User: The target is a helix-turn-helix protein.
Target sequence: MFKVLLNRDNLEKAMLRHNLSRKLLAKKIGITPSYLCRILNGKQAPTAAVRQTLLDYFKSYSFDDLFTIEENGDG
Starting nanobody, numbered sequentially: QVQLVESGGGLVQAGGSLRLSCAASRSDSRLGAMGWYRQAPGKQRELVADIGIIGDTDYADSVKGRFTIARDNAKNTAYLQMNSLKPEDTAVYYCNAFLLGVSGEELWGQGTQVTVSS

The predicted pose of the binder on its target:
């Protein structure tokens, strides 16, 4: 079984290239800062809707640039 | 041009309730996160609550358990249910939202006065 996680390093680099803070990015893609913090830290997998909003925002980035697909540990 | 229209403020006795509403002036707007800030005289504006497009929420510690934020995405409207109101909740409450996207902009309402008497 698999889950999709945010590629933290690549997203943080994308944020730097676009002069975005975590708070500003959260606002621009329509989520709360606490939710963004949880998905950046791997505490929560982003929903399909949030993944699509990130891809729509960062149009020059592919799915594999922004996300990693990982097996659930004990799954 | 999109503007936020607030309603629901007023005077209420301590322990009472109010429900604030904030609607976008255009129903076809793509609103992202919506929220409420408040500012008492002589103080800095502070976040009260916000809510994201997937229903994710944050609350200031001072209002947790008493206030509930909700949104109706079809109507581009946010609601703040304020229960167990205290005199310290007295402030002007401002609706805030962002338009989605790279060129999206921050929107603020005019503010609505909430006054809680002891």
């Amino acid at each position: 079984m698999f889950k999709v996680l945010l590629n933290r390093d690549n997203l943080e680099k994308a944020m730097l290239r676009h002069n975005l803070s975590r708070k500003l990015l959260a606002k621009k893609i329509g989520i709360t800062p606490s939710y963004l913090c949880r998905i950046l830290n791997g505490k929560q997998a982003p929903t399909a809707a949030v993944r699509q909003t990130l891809l729509d925002y960062f149009k020059s980035y592919s799915f594999d640039d922004l996300f990693t697909i990982e097996e659930n540990g004990d799954g | 041009q999109v503007q936020l229209v607030e309603s629901g403020g007023g005077l209420v006795q301590a322990g009472g309730s109010l429900r604030l509403s904030c609607a976008a002036s255009r129903s076809d707007s793509r609103l992202g996160a919506m929220g409420w800030y408040r500012q008492a005289p002589g103080k800095q504006r502070e976040l009260v609550a916000d809510i994201g497009i997937i229903g994710d929420t944050d609350y200031a510690d001072s209002v947790k358990g008493r206030f509930t934020i909700a949104r109706d995405n079809a109507k581009n409207t946010a609601y703040l249910q304020m229960n167990s109101l205290k005199p310290e909740d007295t402030a002007v409450y401002y609706c805030n939202a962002f338009l989605l996207g790279v060129s999206g902009e921050e929107l603020w309402g005019q503010g609505t006065q909430v006054t809680v008497s002891s």

Advisor: All structures and outcomes here are computed predictions, with no binding measurements behind them.

User: The first candidate is D56->T in the binder's CDR2. The aspartate packs against target I31, T32 and Y35 and hydrogen-bonds to T32, backbone included. What happens?

Advisor: It ranks worse than the starting design, and no reliable binding pose emerges. Threonine is uncharged and branches close to the backbone, so it probably cannot reproduce those hydrogen bonds.

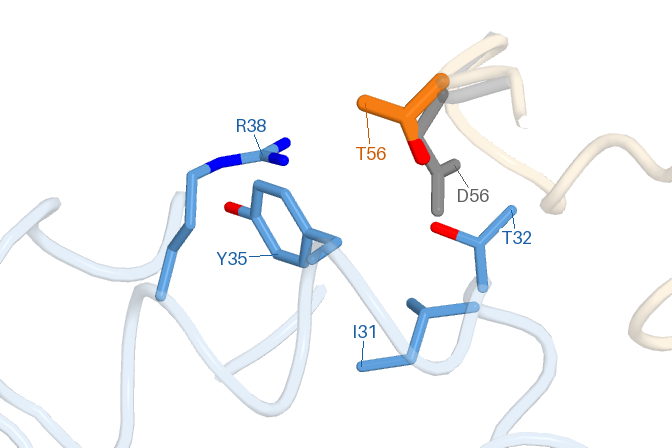
D56->T overlaid on the earlier pose, with the old side chain gray, the new one orange, and target I31, T32, Y35 and R38 blue. In every panel, a dashed line is a polar contact in that particular model; the text goes by what most predictions agree on, which may be fewer bonds.

User: What about F98->L in CDR3, where the ring rests on target L24 and K27?

Advisor: This scores below the start, with its placement left uncertain. The flat ring may cover the hydrocarbon stem of the lysine better than leucine can.

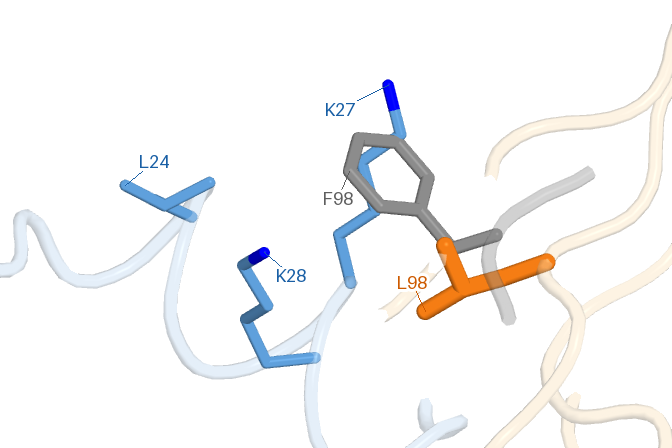
F98->L with target L24, K27 and K28.

User: In CDR2, I54 sits against target Y35 and V50. How does I54->R do?

Advisor: It is predicted to bind worse, and the complex has no dependable arrangement. A long, charged side chain likely suits this hydrophobic patch poorly.

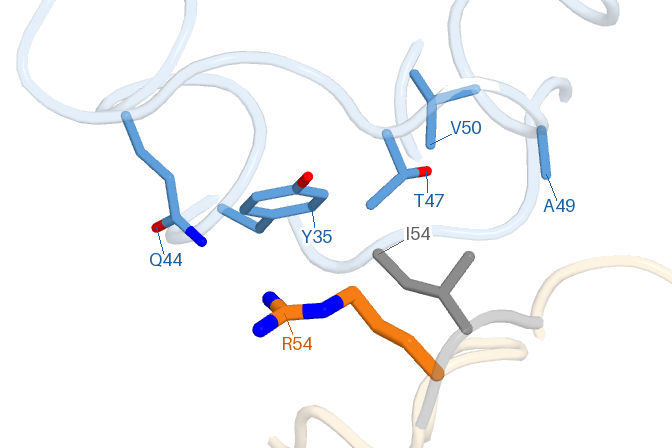
I54->R with target Y35, T47 and V50.

User: Binder G52, also in CDR2, only grazes target G30, I31 and T32. What does G52->H do?

Advisor: It underperforms the start in silico, without a clear pose. There may be too little room for a ring where the two chains approach each other.

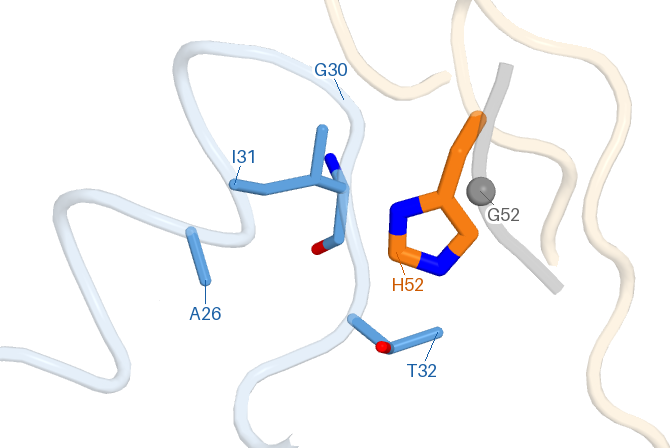
G52->H with target G30, I31 and T32.

User: And G52->Y, beside those same target residues?

Advisor: Tyrosine ranks worse too, again with no trustworthy placement. Two different rings giving this result suggests a need for glycine's small size or backbone freedom.

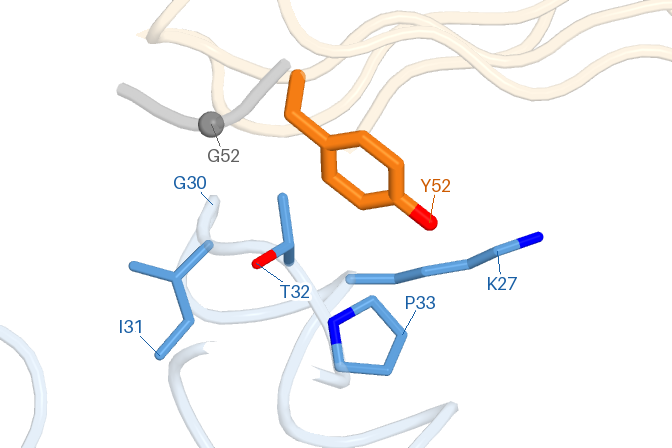
G52->Y with target G30, I31, T32 and P33.

User: Back at the aspartate that hydrogen-bonds to target T32, how does D56->Y fare?

Advisor: It is predicted to weaken binding and yields no convincing pose. Neither threonine nor tyrosine stands in for aspartate, which points to the value of a compact carboxylate here.

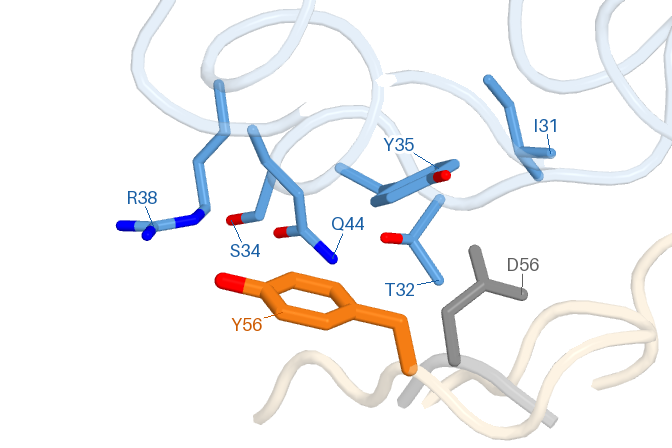
D56->Y with target T32, S34, Y35 and R38.

User: In CDR1, the binder's A33 touches target G30. What comes of A33->I?

Advisor: It outperforms the start in silico and becomes the best design so far. The isoleucine packs against target K27 and T32 instead, and binder D58 gains contact with T32. The larger hydrophobic side chain probably fills space that alanine leaves open.

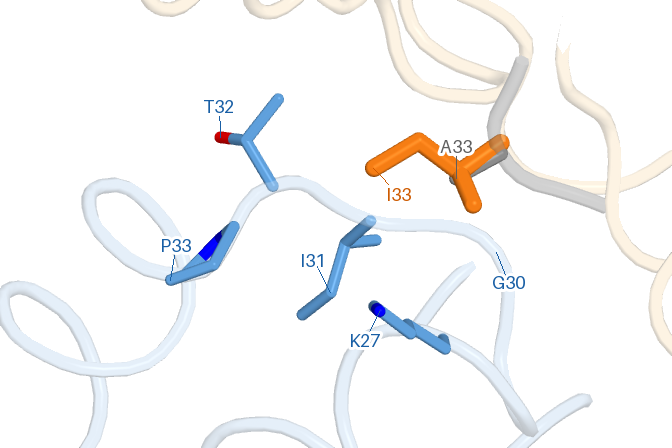
A33->I with target K27, G30 and T32.

User: With I33 in place, binder F98 leans only on target K27. What does F98->L do now?

Advisor: It scores below the best design so far. Leucine still meets K27, but binder D58 loses its hydrogen bond to the backbone of target S34, and binder G104 loses its bond to target K28. The ring may help seat the whole nanobody.

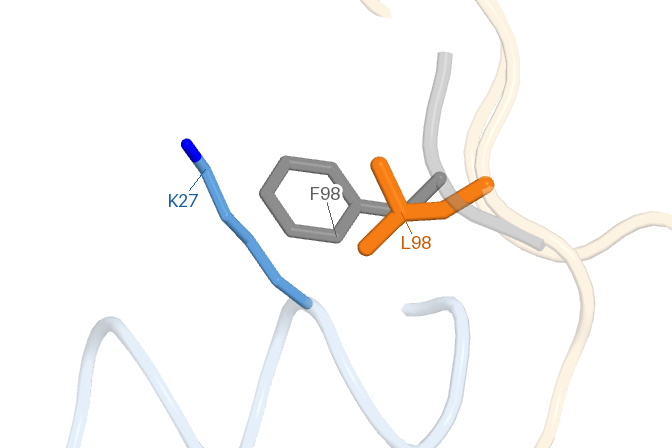
F98->L with target K27.

User: Next is G32->P in CDR1, where the glycine just brushes target G30.

Advisor: That ranks far worse than the best design so far, and no credible pose remains. So faint a contact hardly explains the drop. Proline's rigid backbone may distort the loop right beside binder I33.

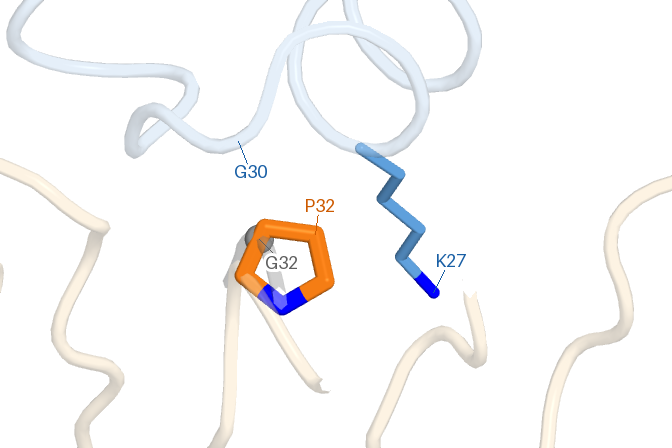
G32->P with target K27 and G30.

User: Binder I54 still contacts target Y35 and V50. How does I54->R go alongside I33?

Advisor: It is predicted to bind far worse, with no well-defined placement. Arginine loses ground in both backgrounds, consistent with this patch preferring a nonpolar partner.

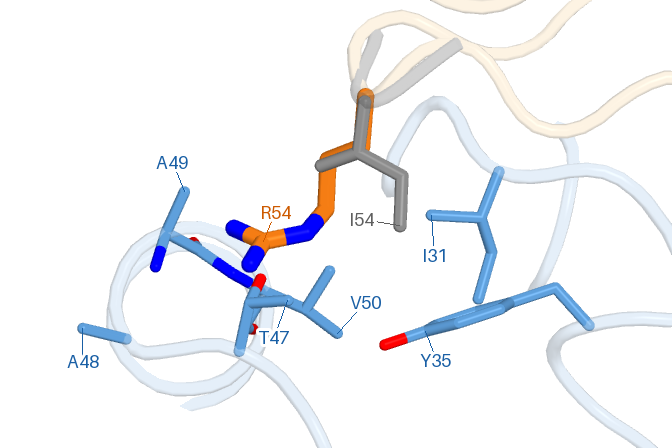
I54->R overlaid on the earlier pose, with target Y35, T47 and V50.

User: And G52->H in this background, where the glycine still skims target G30, I31 and T32?

Advisor: It scores far below the best design so far and finds no reliable pose. Crowding or loop strain remains the likely cause, so sparse contacts need not mean spare room.

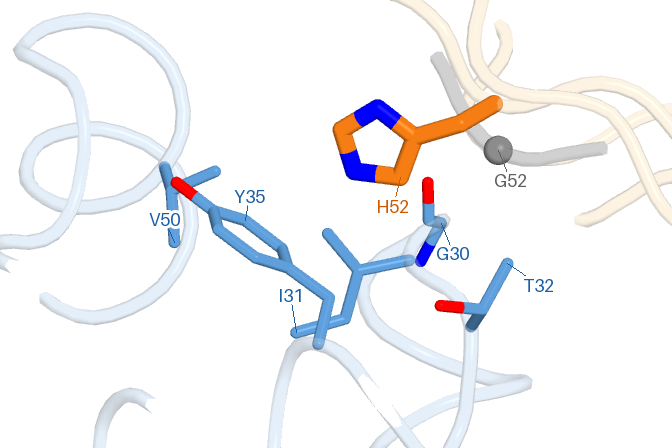
G52->H with target G30, I31 and T32.

User: In CDR3, the backbone of G104 hydrogen-bonds to target K28. What about G104->L?

Advisor: The substitution is predicted to weaken binding. Leucine packs against target K27 and K28, but binder G101 and V102 lose their backbone hydrogen bonds to K28, and V102 leaves target Y57. The added bulk seems to shift the loop at a cost the new packing does not repay.

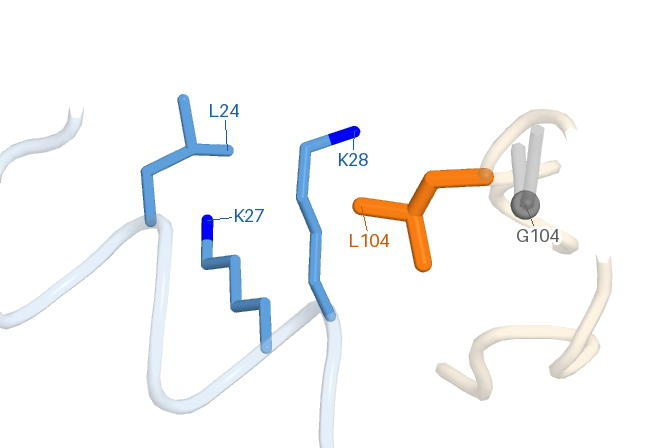
G104->L with target L24, K27 and K28.

User: Binder G101 shares a backbone-to-backbone hydrogen bond with target K28. How does G101->T compare?

Advisor: It ranks about level with the best design so far and is not kept. Threonine makes no lasting target contact, and binder V102 lets go of target K28 and Y57. However, binder Y37 gains a hydrogen bond to target K27, and the backbone of binder S103 gains one to K28, which may offset the losses.

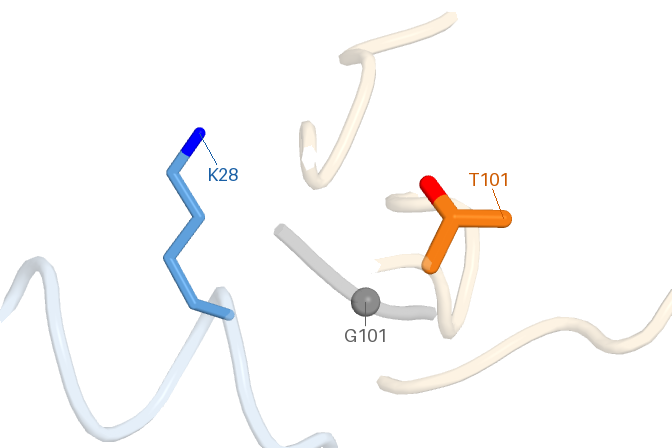
G101->T with target K28.

User: Nearby in CDR3, L100 rests on target I29. What does L100->M give?

Advisor: It is predicted to bind better and is carried forward with I33. Methionine lies across target K28, I29 and G30, although binder G104 loses its hydrogen bond to K28. The longer, flexible chain probably follows this helix end more closely than leucine does.

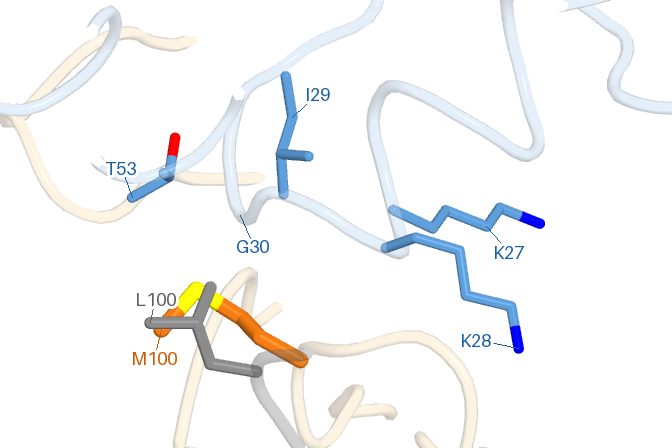
L100->M with target K28, I29 and G30.

User: On that design, what happens with F98->S, replacing the ring that lies against target K27?

Advisor: It underperforms the best design so far in silico. Serine scarcely reaches K27. Binder I33 moves from target T32 to G30 and I31, and binder M100 loses target K28 and G30, though binder G104 regains its bond to K28. As with leucine, a smaller side chain seems to let the interface slip.

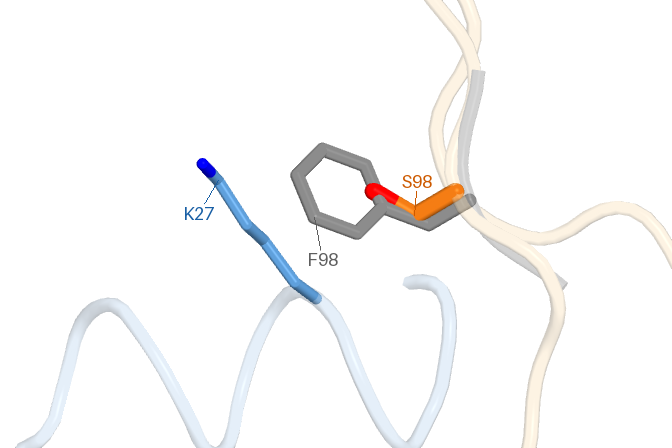
F98->S with target K27.

User: In CDR2, I53 packs on target G30, and their backbones hydrogen-bond. How does I53->F fare?

Advisor: It scores about the same, so isoleucine stays. Phenylalanine keeps both interactions and also reaches target I31, A49, V50 and T53. Binder M100 trades target K28 for T53, and binder G104 recovers its bond to K28. The contacts do not explain why the broader packing brings no gain.

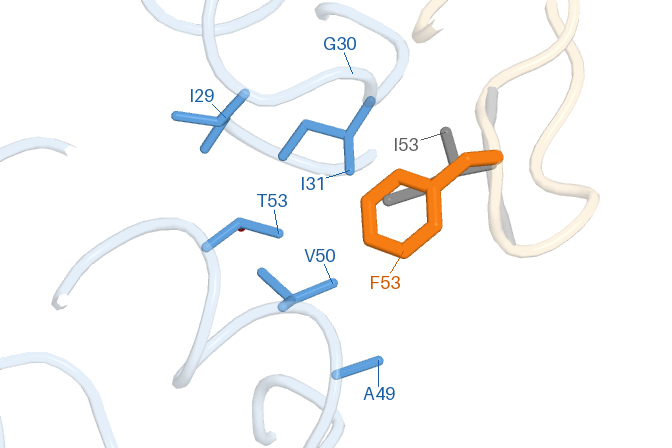
I53->F with target G30, I31, A49, V50 and T53.

User: Binder D50 in CDR2 starts out in a salt bridge with target K27, but in the best design so far it only grazes target T32. What about D50->E?

Advisor: It ranks better and is kept. Glutamate carries the same charge with a longer reach, yet makes only faint contact with target T32 and P33, so the contacts leave the gain unexplained.

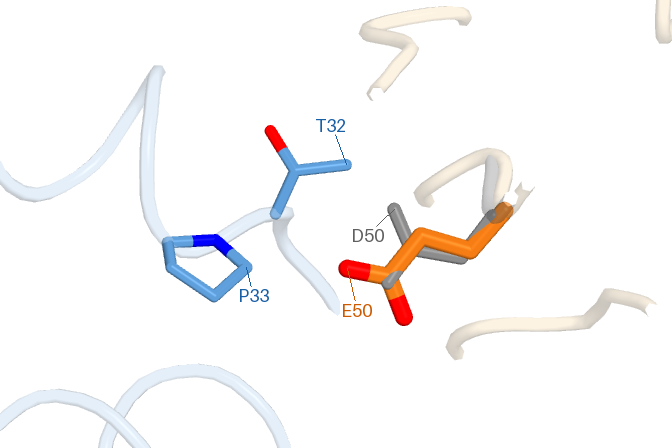
D50->E with target T32 and P33.

User: Which design comes out best overall?

Advisor: The one with A33->I + L100->M + D50->E. It ranks far better than the start, though its predicted interface is only moderately confident.
Final sequence: QVQLVESGGGLVQAGGSLRLSCAASRSDSRLGIMGWYRQAPGKQRELVAEIGIIGDTDYADSVKGRFTIARDNAKNTAYLQMNSLKPEDTAVYYCNAFLMGVSGEELWGQGTQVTVSS

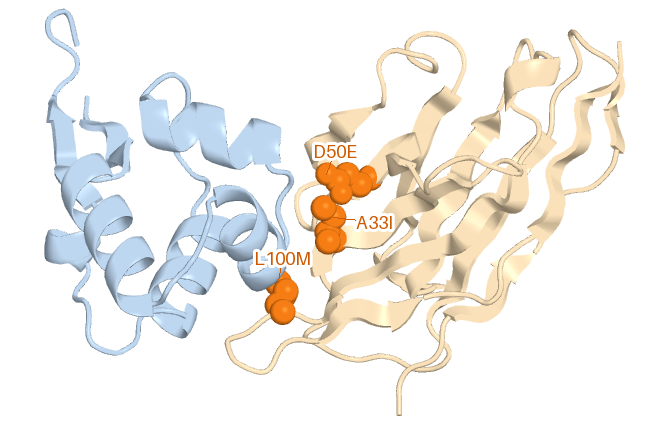
The whole final complex, with the target pale blue, the binder pale orange and the substituted side chains as orange spheres.

User: So what does this target want from a binder?

Advisor: The predictions favor a close fit along target K27 through Y35. In CDR2, that means aspartate at 56 to hydrogen-bond with target T32 and hydrophobic isoleucine at 54 against target Y35 and V50. Binder D58 bonds to target S34 but is never varied. Position 53 takes isoleucine or phenylalanine, its backbone bonding to target G30 either way, and position 50 favors glutamate over aspartate for unclear reasons.

In CDR1, isoleucine at 33 supplies packing against target T32. In CDR3, the predictions favor phenylalanine at 98 on target K27, flexible methionine at 100 across target K28 to G30, and a loop whose backbone can hydrogen-bond to K28.

They disfavor rings at binder 52, proline at 32 and leucine at 104, all places where glycine does better, along with arginine at 54, threonine or tyrosine at 56, and smaller side chains at 98. Extra contacts alone do not guarantee stronger predicted binding.